Designing a minibinder for an RNase H-like domain protein from Apostasia shenzhenica

The target, a reverse transcriptase/retrotransposon-derived protein, or possibly one domain of it: MPSPRSLKEIQKLTGRVNSLGRFISKASDRCLPFFRCLRKGEKGQWTDECETAFTELKKYLTTAPMLVAPKTGEILSVYLGTSDAAVSTVLVNDDKGIHRPIFYISHILLDTETRYPTLEKVALALLVAARKLRSYFQSHTIQVITDQPLLKVLHTPEVSGRLLK

The starting binder, 89 residues long: EPPKMSKEDVKEFEKMMLEQNDAMMKVYKEFEKEGGDLEEMYKKFIEVQMNYKQKFMDRFPDKVSEEQLEYVMNIQMKNMLARVLKRFQ

Modelled complex:
């Protein structure tokens, strides 16, 4: 049985995870068994349970359903953002004037990409979003919200060729 | 019905998501450099997200539901966990 101190620490983590809602609770249910199995594996005790935990975590990480499916005919807006370490997209639906985040995409920049100018980072954010949301880009009107002149990038073959790679 | 977010609200929301990502990357880089226990690293990810959840709720009262926020924050967590997992593949 776990010690009183260990139980107290487990209860603290569970409380913190629960405060972040059901989605984070589901993530914790997948990753904590794996992390604990890695600790056991360092002691030479890799079990079928550890193998299952690894497989379940990989499956969980490759799925990313939208919280709310866009309705047919909805205009969707994508907000493109950048930082030193990442580029991002927030997908926003416009349901009768209600704008709310319904999906988030990020791409952690490769070392070479961190040196891109802001305009090229913003273009990269759009390309990543178009790949991940392909079906929605093909079936919905997409408004791209940015203060960057993306059309100039797309009409400059040297830059667009680099990004399309 | 929640109040409508302005374009400026969504821009600030995204800026705060990027700030959270950078804070979580700092935790991961410390783990990568110094090693340590993955569960302890995960606890620190959780602490970053708890701090940012409060910041989001303070900045956007009644403009985004807790479920929407928690869903978006979970995508951020999945991205970080995917990066951690690559070390073992």
């Amino acid at each position: 049985m776990p010690s009183p101190r260990s139980l107290k620490e487990i209860q603290k983590l569970t409380g913190r995870v629960n405060s972040l809602g059901r989605f984070i609770s589901k993530a914790s249910d997948r990753c904590l068994p794996f992390f604990r199995c890695l600790r056991k594996g360092e002691k030479g005790q890799w079990t079928d349970e550890c193998e299952t935990a690894f497989t379940e975590l990989k499956k969980y990480l490759t799925t990313a359903p939208m919280l709310v499916a866009p309705k047919t005919g909805e205009i969707l807006s994508v907000y493109l953002g950048t930082s030193d370490a990442a580029v991002s997209t927030v997908l926003v639906n416009d349901d009768k004037g209600i704008h709310r985040p319904i999906f988030y995409i990020s791409h952690i920049l490769l070392d070479t990409e961190t040196r891109y100018p802001t305009l090229e980072k913003v273009a990269l954010a759009l390309l990543v979003a178009a790949r991940k949301l392909r079906s929605y880009f093909q079936s919905h009107t997409i408004q791209v919200i940015t203060d960057q002149p993306l059309l100039k990038v797309l009409h400059t073959p040297e830059v667009s060729g680099r990004l399309l790679k | 019905e929640p109040p409508k977010m302005s374009k400026e609200d969504v821009k600030e929301f995204e800026k705060m998501m990027l700030e959270q990502n950078d804070a979580m990357m700092k935790v991961y880089k410390e783990f990568e450099k110094e090693g340590g226990d993955l569960e302890e690293m995960y606890k620190k990810f959780i602490e970053v997200q708890m701090n940012y959840k409060q910041k989001f709720m303070d900045r956007f009262p009644d403009k985004v539901s807790e479920e929407q926020l928690e869903y978006v924050m979970n995508i951020q967590m999945k991205n970080m966990l995917a990066r951690v997992l690559k070390r073992f593949q």

The site spans the target's helices and strands. The binder's first helix lies along strands carrying target Y79, S88 and V90. Its second meets helices bearing target L20, S28 and F35, and its third runs past target Y60, L67, Y104 and I108.

All structures and binding changes here come from a computer model judging predicted interfaces, and none is measured. Each step makes one swap in the template, the best binder so far.

Q: Is the E1M variant predicted to be the better binder?

A: No, it is predicted to be far worse. E1, at the binder's loose N-terminal tip, has no lasting contact with the target. With methionine there, the model cannot place the binder reliably, so contacts offer no explanation.

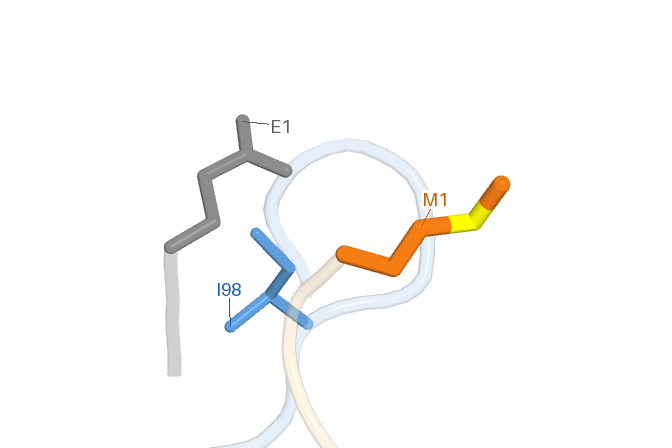
E1M, overlaid on the earlier pose near target I98, with the old side chain gray, the new one orange and target residues blue. Only one of the repeated predictions is pictured each time, with dashes for its possible hydrogen bonds; a bond that most other predictions lack is treated as absent in the text.

Q: Is V64S harmful or helpful to the complex?

A: Very harmful, in the prediction. Neither valine nor serine holds a contact with the target from this loop before the third helix. Elsewhere, binder E47 loses its salt bridge to target R16. A smaller, polar residue may alter how the loop sets the helices, but any such effect is indirect.

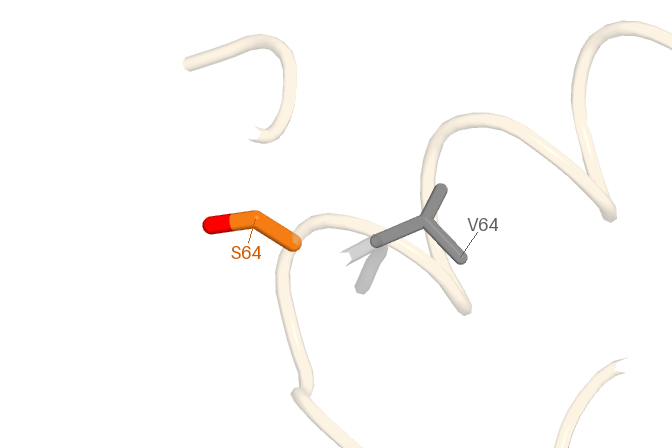
V64S, with the old binder overlaid on the new pose and no target residue near enough to draw.

Q: In what direction, if any, does N74R move binding?

A: Sharply downward, by the model. N74, in the third helix, rests against target F23 and I24 and hydrogen-bonds to Y60. Arginine instead reaches target L61 and the backbone of Y60 and T63, and the binder's pose moves. The long, charged side chain probably cannot fit where asparagine sits.

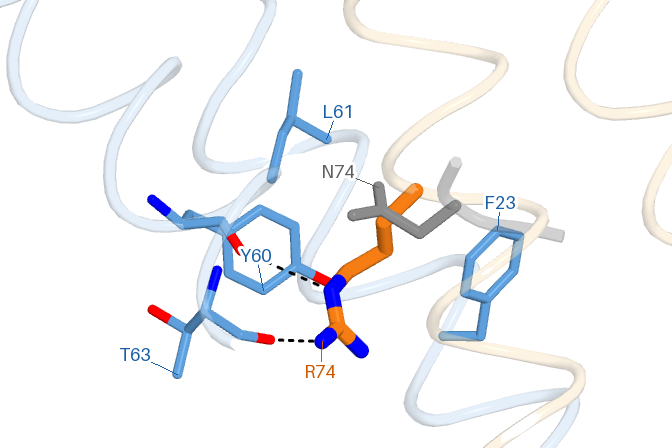
N74R among target F23, Y60, L61 and T63, with the old binder overlaid on the new pose.

Q: What happens to binding when the binder carries R83S?

A: Predicted binding deteriorates greatly. R83, late in the third helix, lies against target I108, while serine makes no lasting contact. Arginine's long stem can cover a hydrophobic side chain, and losing that cover may be the cost, though distant contacts also disappear.

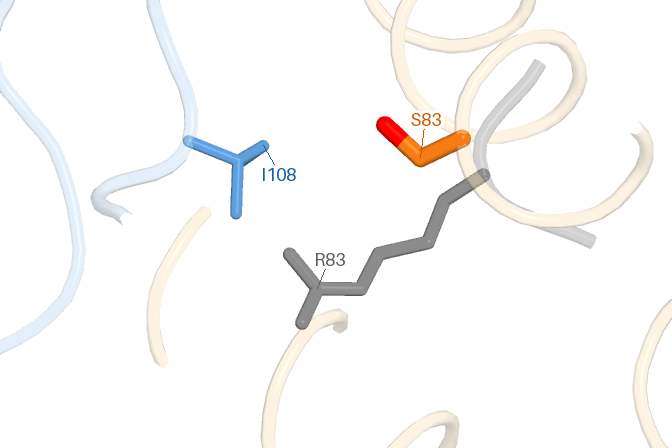
R83S beside target I108.

Q: Should I expect Q68F to leave binding intact, or change it?

A: Expect a change for the better. Q68, early in the third helix, touches target L67. Phenylalanine keeps that contact and adds target P101. Both are nonpolar, so an aromatic ring plausibly suits them better than a polar amide does. The Q68F variant becomes the template.

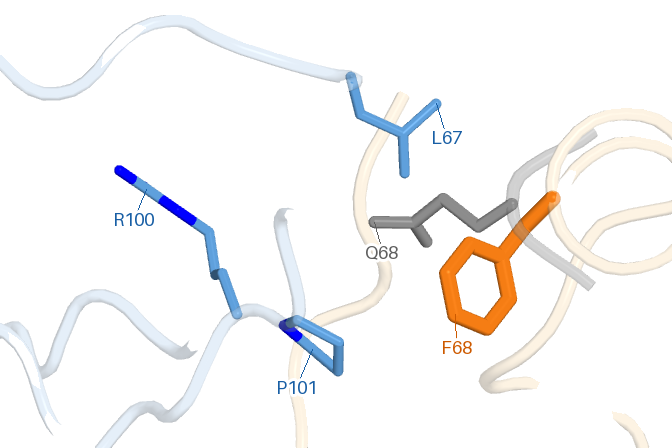
Q68F with target L67, R100 and P101.

Q: Does K53Y tighten or loosen the grip on the target?

A: Neither, the model suggests. K53, in the second helix, leans on target L20, and tyrosine does likewise. The ring finds no new partner, and the template keeps lysine.

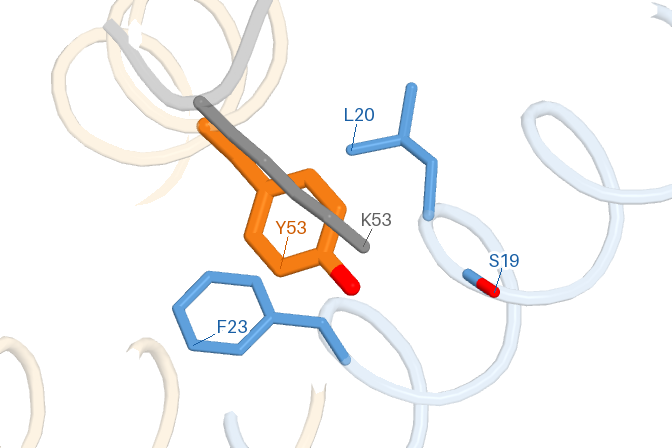
K53Y near target S19, L20 and F23.

Q: Is the E14L variant predicted to bind better?

A: No, it is predicted comparable. E14, in the first helix, hydrogen-bonds to target S88 and the backbone of G81. Leucine gives up those bonds and contact with target V90, but stays against Y79, G81 and S88 and adds L80. Nonpolar contact may offset the lost bonds. E14 stays.

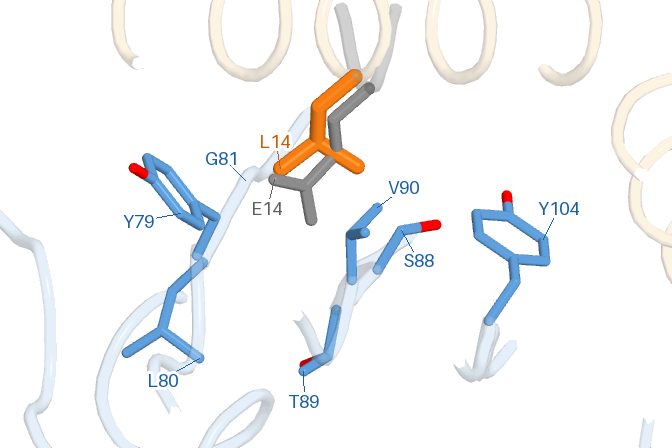
E14L against target Y79, L80, G81, S88, T89, V90 and Y104.

Q: Does K78M harm or help the complex?

A: It is predicted to harm it. K78, in the third helix, hydrogen-bonds to target T63 and to the backbone of Y60 and T63, where a target helix ends. Methionine cannot donate these bonds and settles among target F54, K58, L61 and T62. That greasy contact apparently fails to replace the polar anchor, so lysine remains.

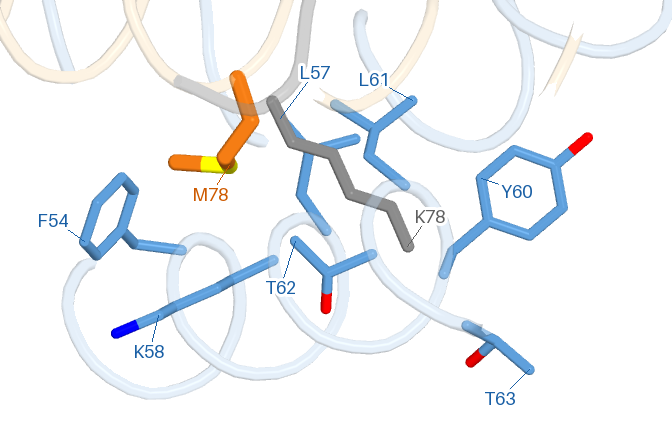
K78M with target F54, L57, K58, Y60, L61, T62 and T63.

Q: Which way, if any, does Y42F move binding?

A: Predicted binding stays put. Y42, in the second helix, hydrogen-bonds to target S28 and touches A27, C31, L32 and F35. Phenylalanine loses the bonding and the C31 and L32 contacts, yet still meets A27, S28 and F35. The hydroxyl seems dispensable, though the template retains it.

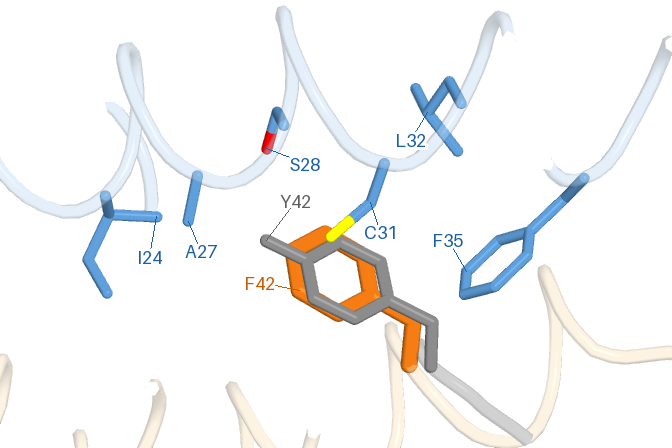
Y42F with target I24, A27, S28, C31, L32 and F35.

Q: What happens to binding with K29R?

A: Modelled binding stays level. K29, in the first helix, forms a salt bridge with target D111, and arginine forms it too. Either positive group seems to serve, and the swap is not kept.

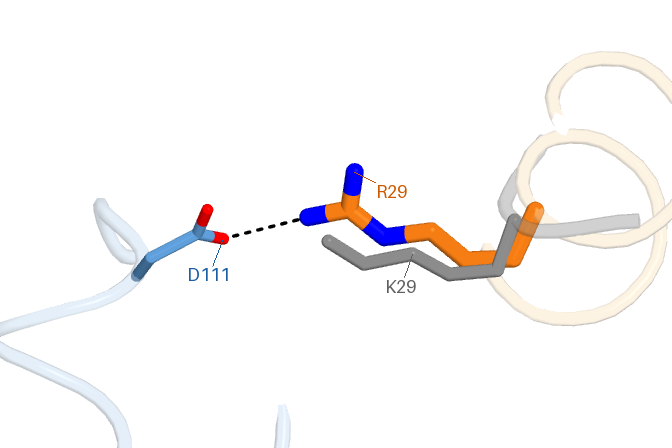
K29R beside target D111.

Q: Should I expect L38Y to change binding or leave it intact?

A: Expect it to stay intact. Binder L38, at the start of the second helix, touches target F35. Tyrosine keeps this contact and also reaches the target's own L38. There seems to be room for a ring but little reward, so leucine stays.

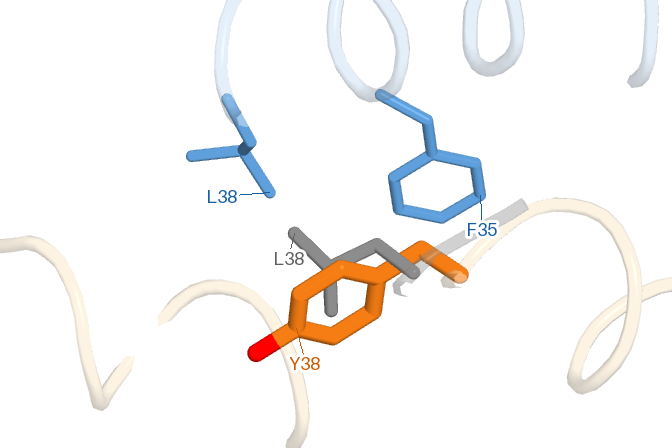
Binder L38Y with target F35 and L38.

Q: Does E70V tighten or loosen the grip?

A: Likely neither, as modelled. E70, in the third helix, touches target F23. Valine adds target S19 and L20, while binder K4 and M5 lose contacts near the N-terminus. The wider nonpolar contact brings no net gain, and the template is unchanged.

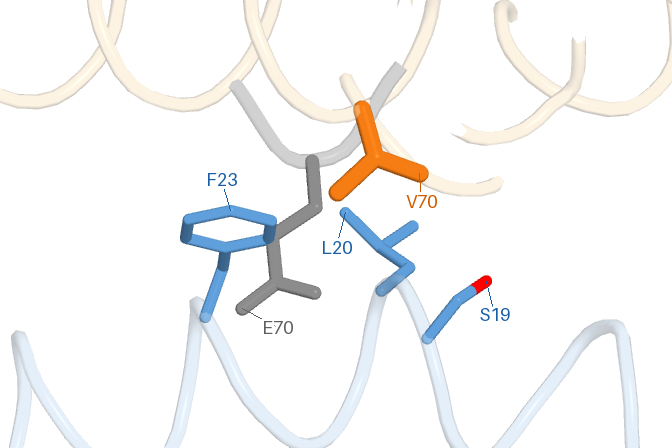
E70V near target S19, L20 and F23.

Q: Is the K53Q variant predicted to be the better binder?

A: No, it is predicted about equal. Glutamine rests on target L20 just as lysine and tyrosine do, which suggests that this contact needs neither a charge nor a ring. Lysine stays.

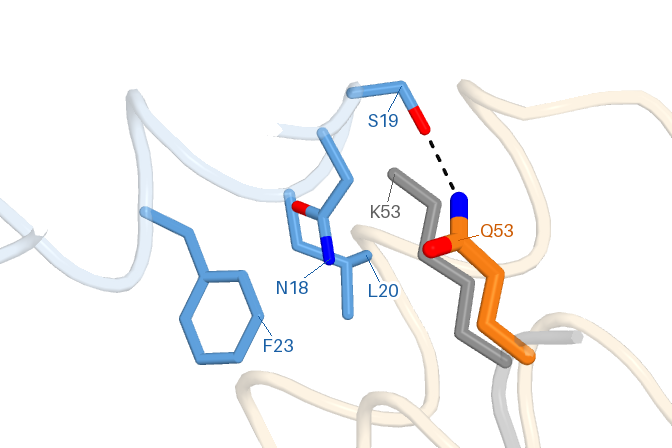
K53Q near target N18, S19, L20 and F23.

Q: Is E70D harmful or helpful?

A: Roughly neutral, in the prediction. The shorter aspartate still touches target F23. With valine also tolerated, neither length nor charge appears decisive here, and the template keeps glutamate.

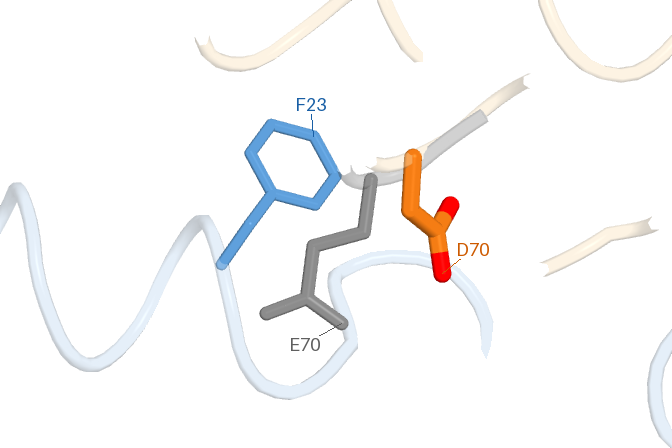
E70D beside target F23.

Q: In what direction, if any, does Q76N move binding?

A: Upward, by the model. Q76, in the third helix, lies against target Y104. Asparagine keeps that contact and adds a hydrogen bond to Y104, probably because the shorter side chain positions its amide better. Binder N21 also gains contact with target A86 and I108, while a few contacts elsewhere lapse. The swap is kept.

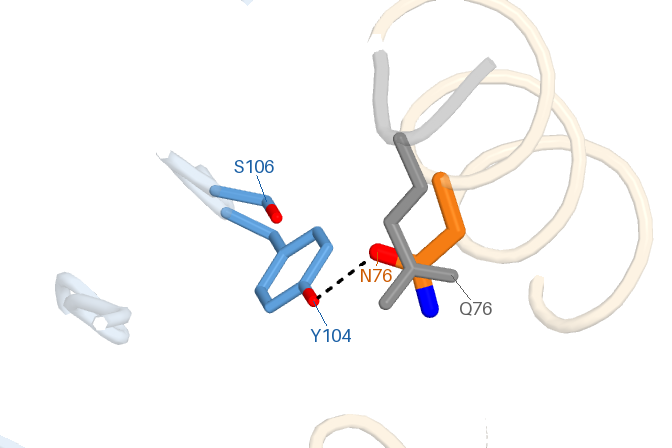
Q76N with target Y104 and S106.

The best design overall carries Q68F and Q76N. It is predicted to bind far better than the start, and the model is confident in its interface.

Its sequence: EPPKMSKEDVKEFEKMMLEQNDAMMKVYKEFEKEGGDLEEMYKKFIEVQMNYKQKFMDRFPDKVSEEFLEYVMNINMKNMLARVLKRFQ

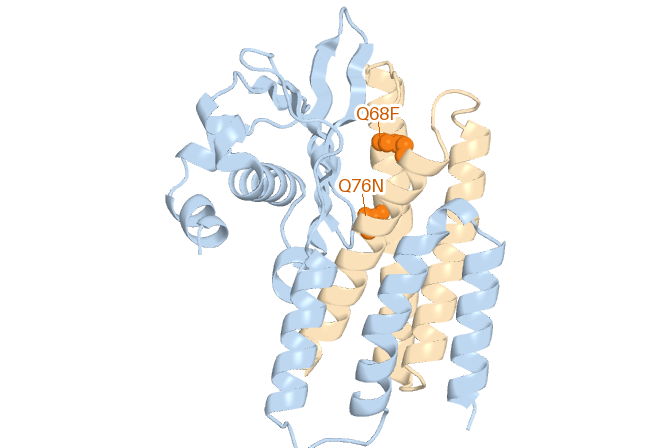
The final complex, with the target pale blue, the binder pale orange and the side chains that differ from the start as orange spheres.

What does this target want from a binder? The predictions place the most telling positions on the binder's third helix. They favor an aromatic ring at 68 against target L67 and P101, and a short amide at 76 bonding to target Y104. They also favor a compact asparagine at 74, a lysine at 78 donating hydrogen bonds to target Y60 and T63, and a long arginine at 83 over target I108. In the final model, that arginine also pairs with target D111.

The other helices contribute contacts with more latitude. Binder position 14 accepts glutamate or leucine against the target's strands, and 29 takes either lysine or arginine opposite target D111. Positions 38 and 42 accept the bulky side chains tried against target F35. Positions 53 and 70 tolerate varied chemistry.

The predictions argue against arginine at 74, methionine at 78 and serine at 83. They also warn against treating residues away from the interface as free to change, since E1M and V64S both fare far worse although neither original residue has a lasting contact with the target.